A nanobody against a chagasin domain-containing protein

The surface we are looking at is made of a few strands and the loops beside them. It presents methionines, a tryptophan and other nonpolar side chains, along with glutamates, lysines and asparagines. It belongs to our target, the proteinase inhibitor I42 chagasin domain-containing protein from Bacteriovoracales, and the binder covering it is a nanobody of 112 residues.

Here is the target: MHNLKTIIFAFCFTFTSAVLGADTLKLDGGVFDNVDGSAKIEQVKDGQNKVTINLDNLKPNSLYTVWLVNEKPEMSMTGLGSGNYSFQTDSEGNGTYTATINKGELAKWQVLKVVLHPDGNPKNMKNIKSAATGDLTKVQRAAE

And here is the starting binder: EVQLVESGGGLVQAGGSLRLSCVASGITISGSILAWYRQPPGNERDWVATIFEEDTWYADSVKGRFTVSRDNAKNTLYLQMNSLEPEDTATYYCWDHMRRIWGQGTLVTVSS

The predicted pose of the binder on its target:
Amino acid sequence: MHNLKTIIFAFCFTFTSAVLGADTLKLDGGVFDNVDGSAKIEQVKDGQNKVTINLDNLKPNSLYTVWLVNEKPEMSMTGLGSGNYSFQTDSEGNGTYTATINKGELAKWQVLKVVLHPDGNPKNMKNIKSAATGDLTKVQRAAE
Amino acid sequence: EVQLVESGGGLVQAGGSLRLSCVASGITISGSILAWYRQPPGNERDWVATIFEEDTWYADSVKGRFTVSRDNAKNTLYLQMNSLEPEDTATYYCWDHMRRIWGQGTLVTVSS
């Protein structure tokens, strides 16, 4: 009588596939050809969302700011998070930014924008460049 | 249709002044980050000035001579250019940073 050993393959889901569900937003480059990334939106504390942005192929060792934008009929914008709404890229051009925002507040905004500050100062607009954009209206969690 | 349309360029002698206008249609410029760029003949487009809310910024080459302003009621961005130099000869463009919209440009020629 043979004992059949069941080989359990632990499928480690090592695939970080970009499954763009209701809580994930694709980010595309502006003037940067290969800029690619995502914003993940997770409900954390009661009434708050955590937004985690990951971007590749940015200008290395550079400062960026993160904005929420409505474009029509009148432009309005606010920084995402607190302080200077900024992050630095590493020597490979990779950047990560994390912020929290009240659930109802995120739903008021249509576009997420990431802006390069060539002089490294997040408080001035000398020759800024739009680096990445995401359409928040395509994310179901953001609309709530 | 969304457009930015520059005007007011022309030929001026060194030391003179011009005022450029950029009229927006299809959008409202209030709240925008707006800029002037210029492209000298045979060269790349260079940043000149930015206006956002109450704040302005200028390239070192024009600081003290050029003034950017806007009139939200007329939906118009302005560039006042004083003490013009031959090196200011360029096609001048207005730009909406967040919407990523260029105007068509207006040519300024400064003769010595």
């Amino acid at each position: 009588m043979h004992n059949l050993k069941t080989i359990i393959f632990a499928f480690c889901f090592t695939f970080t596939s970009a499954v763009l569900g209701a809580d994930t937003l694709k980010l595309d480059g502006g003037v940067f050809d290969n800029v690619d990334g995502s914003a993940k939106i997770e409900q954390v504390k009661d009434g708050q969302n955590k937004v985690t942005i990951n971007l590749d192929n940015l200008k290395p060792n550079s400062l960026y700011t993160v904005w929420l934008v409505n474009e029509k009929p009148e432009m309005s914008m606010t920084g995402l998070g607190s302080g200077n709404y900024s992050f630095q890229t590493d020597s490979e051009g990779n950047g990560t930014y994390t912020a929290t925002i009240n659930k109802g507040e995120l739903a008021k905004w249509q576009v997420l924008k990431v802006v390069l500050h060539p002089d490294g100062n997040p408080k001035n607009m000398k020759n800024i460049k739009s680096a990445a954009t995401g359409d928040l209206t395509k994310v179901q969690r953001a609309a709530e | 249709e969304v457009q930015l349309v520059e005007s007011g360029g022309g030929l001026v002698q060194a030391g003179g002044s011009l005022r450029l206008s950029c009229v927006a249609s299809g959008i409202t410029i209030s709240g925008s980050i707006l800029a002037w760029y210029r492209q000298p003949p045979g060269n790349e487009r260079d940043w000149v000035a930015t206006i956002f809310e109450e704040d302005t910024w200028y390239a070192d080459s024009v600081k003290g001579r050029f003034t950017v302003s806007r009139d939200n009621a007329k939906n118009t961005l302005y560039l006042q250019m004083n003490s013009l130099e031959p090196e200011d000869t360029a096609t001048y463009y207005c730009w909406d940073h967040m919407r990523r919209i260029w105007g068509q440009g207006t040519l300024v020629t400064v003769s010595s």

Numbering runs sequentially along each chain and follows no antibody scheme. Every structure is computed, and every outcome comes from comparing predicted interfaces, with nothing measured. Each trial makes one or more replacements in the current lead, the best design up to that point.

Trial 1 is S30R+W57Q+R99V. Binder S30 hydrogen-bonds to target E74 and M75, W57 lies against target N124, M125 and K126, and R99 engages target E71 and M75. For this variant, predicted affinity declines sharply. No reliable binding arrangement emerges, and we cannot divide the blame among the replacements.

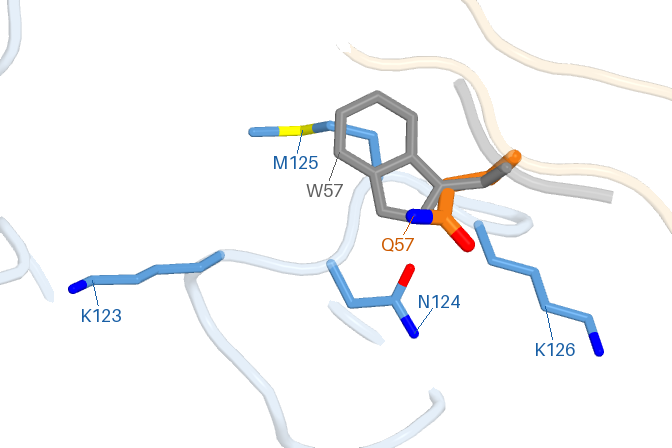
W57Q is shown near target N124, M125 and K126, with the old side chain gray, the new one orange and target residues blue. Here and below, any dashes link polar atoms that lie close in one sampled model; some don't hold up in repeat predictions, and the text doesn't count them.

Trial 2 is R100H, replacing an arginine that touches target G30 and S130. Taken on its own, it is predicted to disfavor binding. The histidine hydrogen-bonds to S130 but loses G30, perhaps because it is shorter. We keep the starting design.

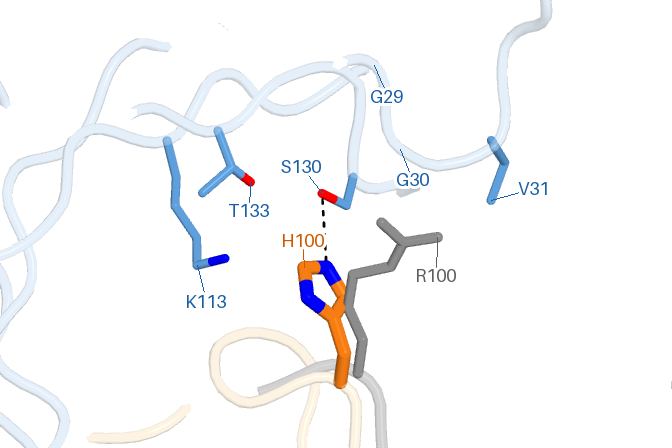
R100H is shown with target G30, K113 and S130.

Trial 3, I27P, changes a residue that only grazes target P73. The prediction classes it as affinity-enhancing, and it becomes the current lead. Proline brushes target E71, K72 and P73, while binder Y37 loses its hydrogen bond to target N127 and binder M98 leaves target W67. These contacts hardly explain a gain; proline may help by stiffening the CDR1 loop.

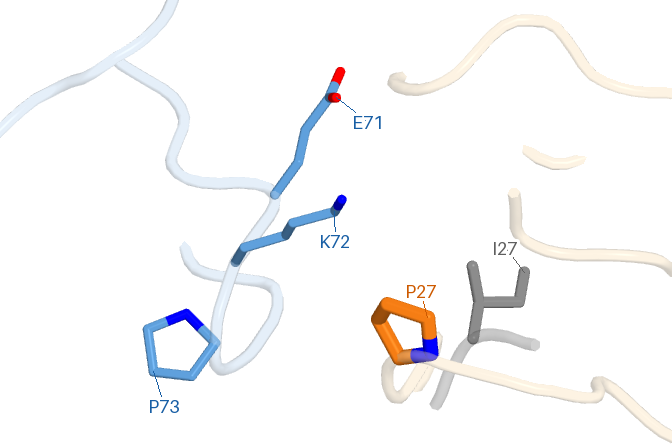
I27P appears beside target E71, K72 and P73.

Trial 4 is R100E. In the current lead, this arginine hydrogen-bonds to the target's G29 backbone, touches S130 and sits near positively charged K113. Predicted binding strength seems higher than for the current lead, so we carry E100 forward. Glutamate forms a salt bridge with K113 and a hydrogen bond to S130. Histidine also made that hydrogen bond, so the likelier cause is turning charge repulsion into attraction.

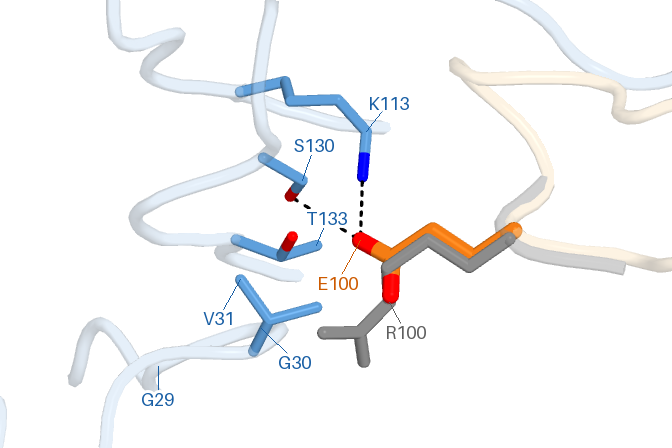
R100E is shown with target G29, K113 and S130.

Trial 5 is S30K, at a serine that by now has no lasting contact with the target. The variant is expected to lose affinity. Lysine merely skims target M75, which leaves the loss unexplained.

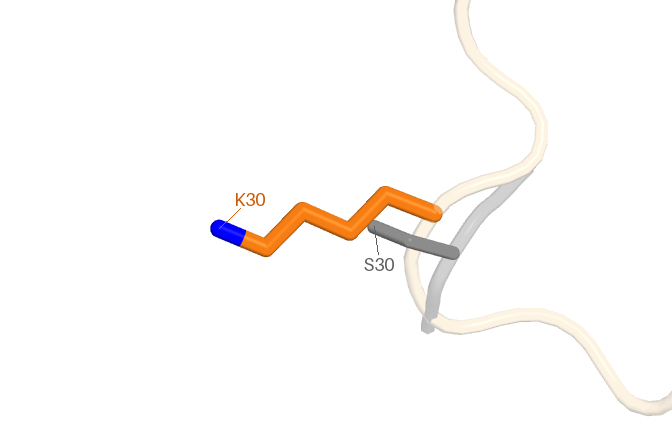
S30K is shown with no target residue near enough to draw.

Trial 6 combines T50I+F52S+R99N. Binder T50 hydrogen-bonds to the target's M125 backbone, F52 rests on target W67, M77 and M125, and R99 bonds to the target's E71 backbone. Modelled affinity declines steeply, and the binder cannot be placed with confidence. Losing an aromatic ring and hydrogen-bonding groups together is a plausible cause, though their effects cannot be separated.

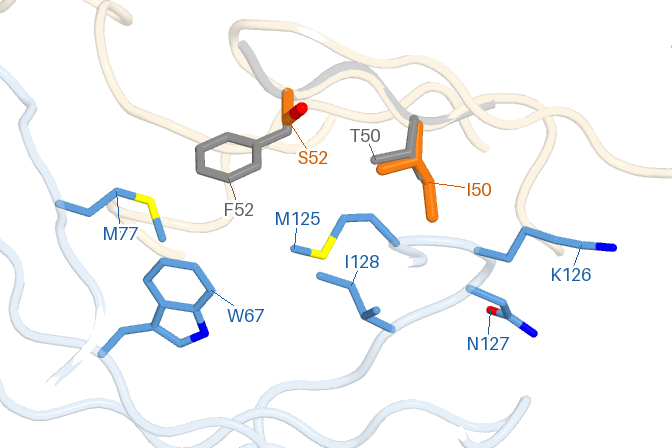
T50I and F52S are laid onto the earlier design's pose, near target W67, M77 and M125.

Trial 7 is S30K+F52W+H97V. S30 has no steady partner, F52 covers target W67, M77 and M125, and H97 touches target I128. Taken together, these replacements are predicted to favor binding, and all three enter the current lead. K30 reaches target E74, while W52 and V97 keep their predecessors' partners. Binder Y37 regains target N127 and binder M98 regains target W67 and V115, though some other contacts lapse. A larger ring may fill the nonpolar patch better, but nothing isolates it. Notice that S30K hurt on its own, so it may just be a passenger.

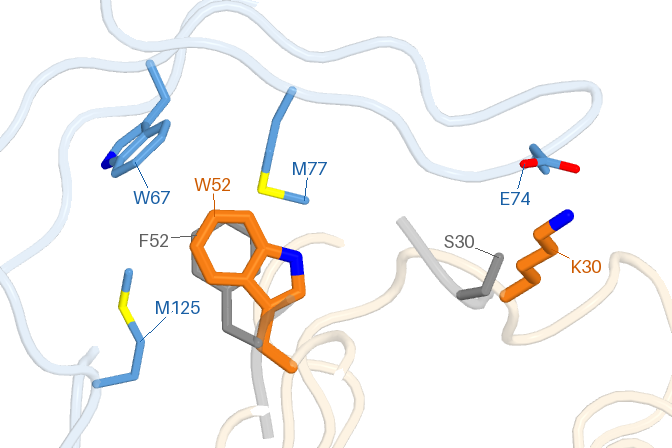
F52W and S30K appear with target W67, E74, M77 and M125.

Trial 8, D96L, replaces an aspartate in faint contact with target M75. The prediction marks it as affinity-lowering. Leucine finds no steady partner; binder K30 loses target E74 and binder M98 loses target M75, although T50 gains packing against target M125. The effect may be indirect, through the shape of CDR3.

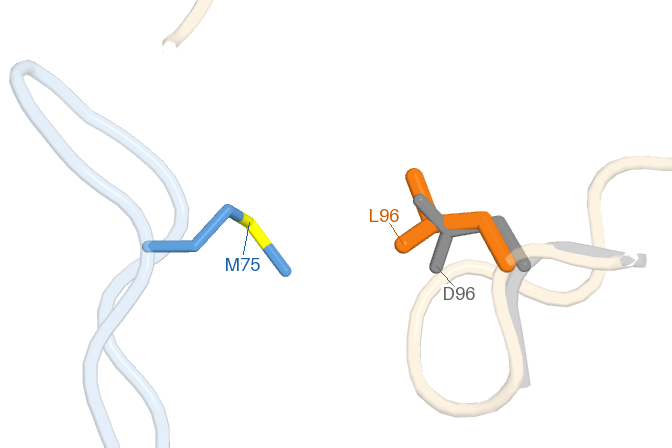
D96L is shown near target M75.

Trial 9 is Y58I, where the tyrosine makes no persistent target contact. Computed binding strength seems level with the current lead, which we keep, as we do after any tie. Isoleucine also stays off the target, probably explaining the indifference.

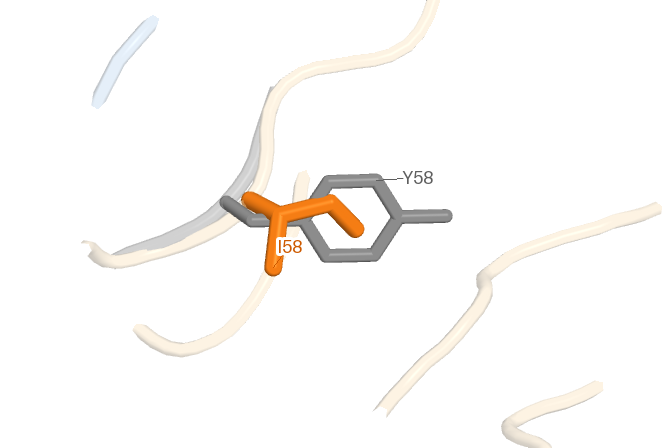
Y58I is shown with no target residue within drawing range.

Trial 10 is T28M, at a threonine lying against target E74. The variant is expected to keep the affinity of the current lead. Methionine retains that contact, and backbone hydrogen bonds form from binder M28 to target P73 and from binder K30 to target M75. Extra contacts, it seems, need not bring a net gain.

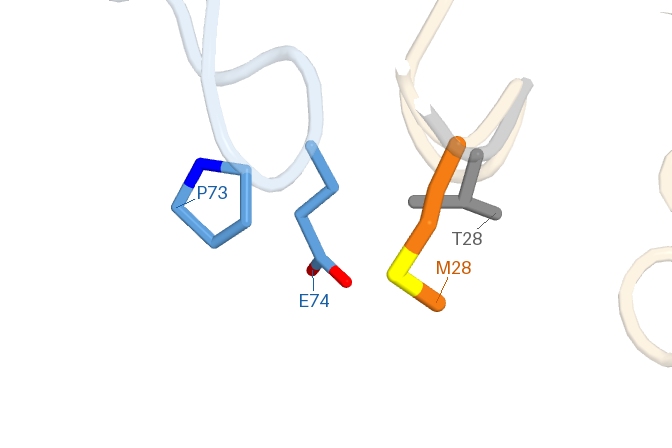
T28M appears beside target P73 and E74.

Trial 11 is M98E. This methionine nestles among target W67, M75, M77, K113 and V115, and its backbone hydrogen-bonds to K113. For this variant, predicted affinity falls a long way. Glutamate keeps the backbone bond and picks up target V69, but loses W67 and V115. Burying a charge among mostly nonpolar groups probably costs more than the nearby lysine can repay.

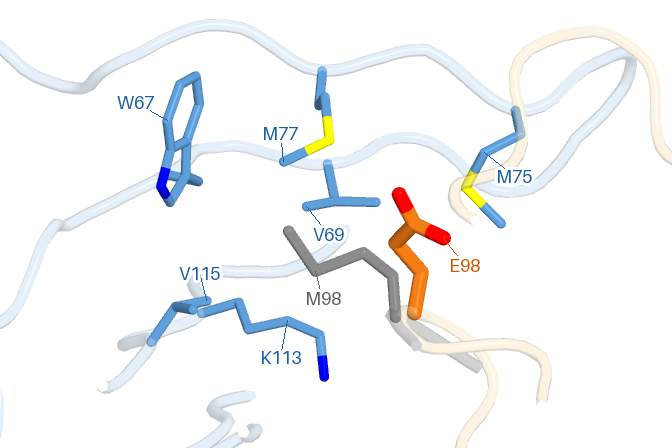
M98E is shown among target W67, V69, M75, M77, K113 and V115.

Trial 12, K30R, replaces the lysine touching target E74. By itself, it appears binding-neutral in the prediction. Arginine touches the same glutamate, so one long, positive side chain presumably stands in for the other.

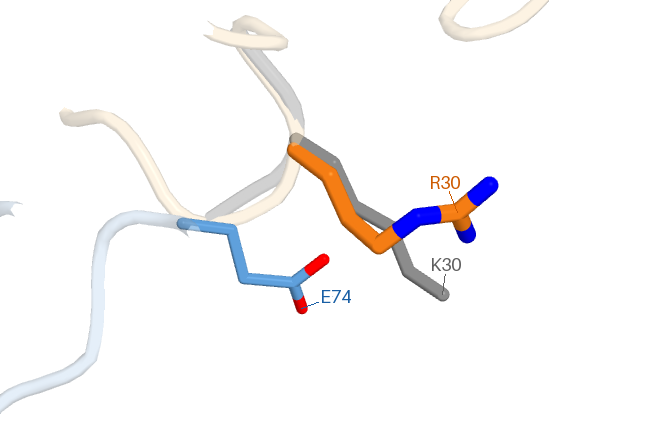
K30R is shown next to target E74.

Trial 13 is G31A, at a glycine just within reach of target M75 and M77. The variant is computed to be affinity-preserving. Alanine settles against M75 while binder K30 loses target E74, and these changes may cancel.

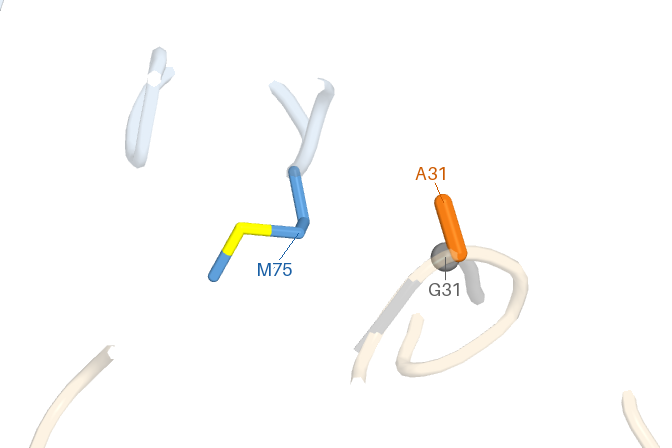
G31A appears beside target M75.

Trial 14 is S32E+Y58I+D96L. Binder S32 and D96 both graze target M75, and Y58 has no regular partner. Modelled binding strength seems about level with the current lead. E32 leans on M75, while I58 and L96 make no stable contact. Since D96L alone hurt and Y58I was neutral, S32E may be compensating, though we do not see it alone.

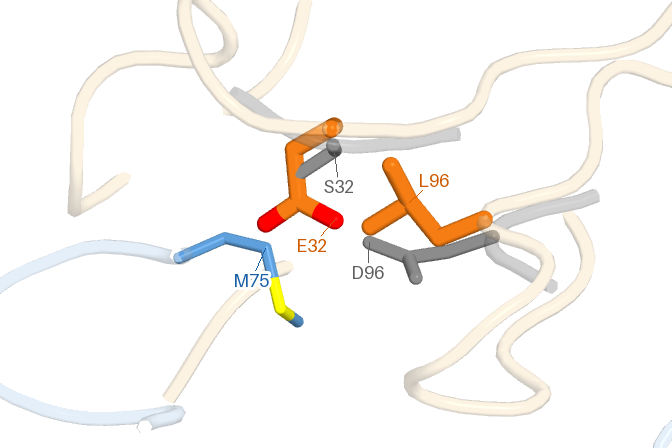
S32E and D96L are shown with target M75.

Trial 15 is W57R, replacing the ring that spans target N124, M125 and K126. The variant is expected to lose a great deal of affinity. Arginine keeps only K126, a like charge, and binder T50 loses its hydrogen bond to the target's M125 backbone. This loop apparently prefers a broad, uncharged surface, which also fits trial 1, where glutamine stood here.

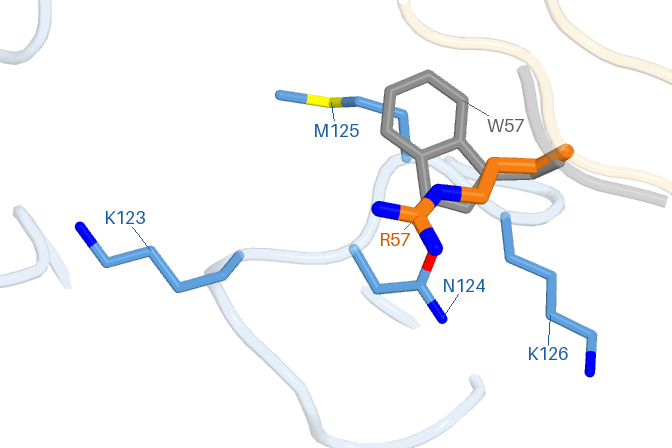
W57R is shown near target N124, M125 and K126.

Trial 16, T28S, changes the threonine against target E74. For this variant, predicted affinity holds steady. Serine loses the contact; since methionine was also neutral, this side chain probably contributes little.

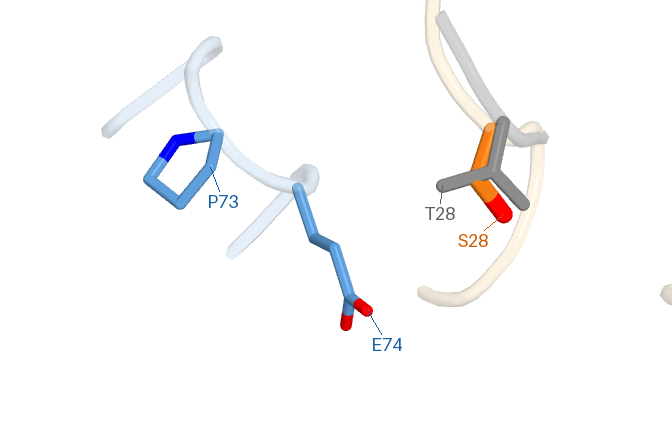
T28S appears with target P73 and E74.

Trial 17 is I33V, at an isoleucine touching target M77 and I128. Taken alone, it is predicted to be binding-neutral. Valine keeps M77 but lets go of I128, and binder M98 loses target W67, suggesting that a small trim here is tolerated.

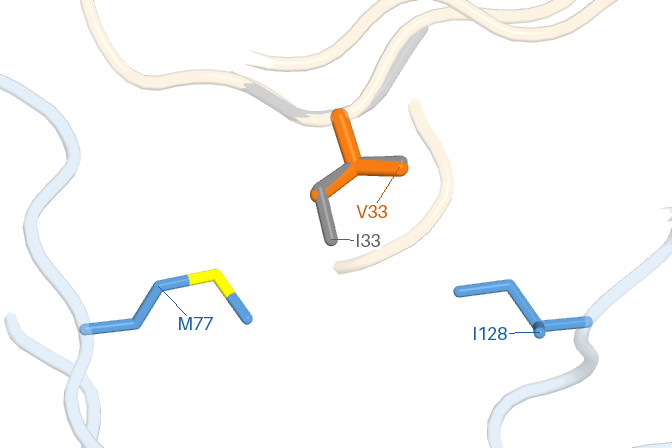
I33V is shown with target M77 and I128.

The best design overall is therefore the one from trial 7, carrying I27P+S30K+F52W+H97V+R100E. Its predicted binding is far better than at the start, and its interface is modelled with confidence.

Here is its sequence: EVQLVESGGGLVQAGGSLRLSCVASGPTIKGSILAWYRQPPGNERDWVATIWEEDTWYADSVKGRFTVSRDNAKNTLYLQMNSLEPEDTATYYCWDVMREIWGQGTLVTVSS

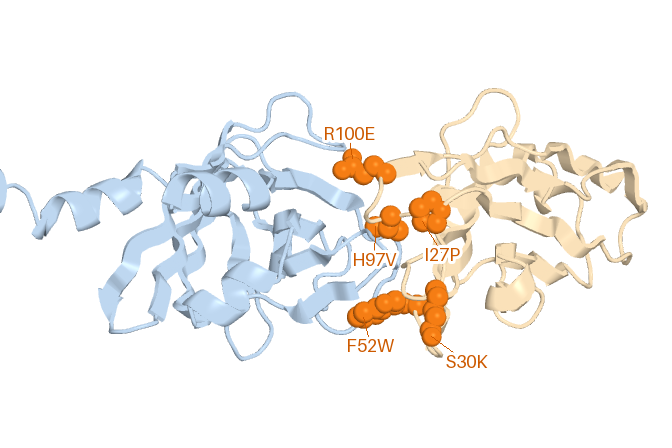
The whole final complex shows the target in pale blue, the binder in pale orange and side chains that differ from the start as orange spheres.

So what does this target want? The predictions favor a nonpolar center: binder M98 among target W67, M75, M77 and V115, and binder W57 across the target loop from N124 to K126. An aromatic residue at binder position 52, over target W67, M77 and M125, and valine at 97, against target I128, fit that picture, though both were tested only in combinations.

Around that center, the predictions favor a negative charge at binder position 100, facing target K113, and proline at 27. Binder T50 and R99 hydrogen-bond to the target backbone and seem worth keeping, again on the evidence of combined replacements only. Binder positions 28, 31, 33 and 58 tolerate the replacements tried, and arginine can stand in for lysine at 30.

The predictions argue against histidine at binder position 100, against D96L on its own and, most strongly among single replacements, against putting a charge in place of M98 or W57. Glutamate meets target K113 from both 98 and 100 with opposite predicted results, so judge a charge by its whole surroundings.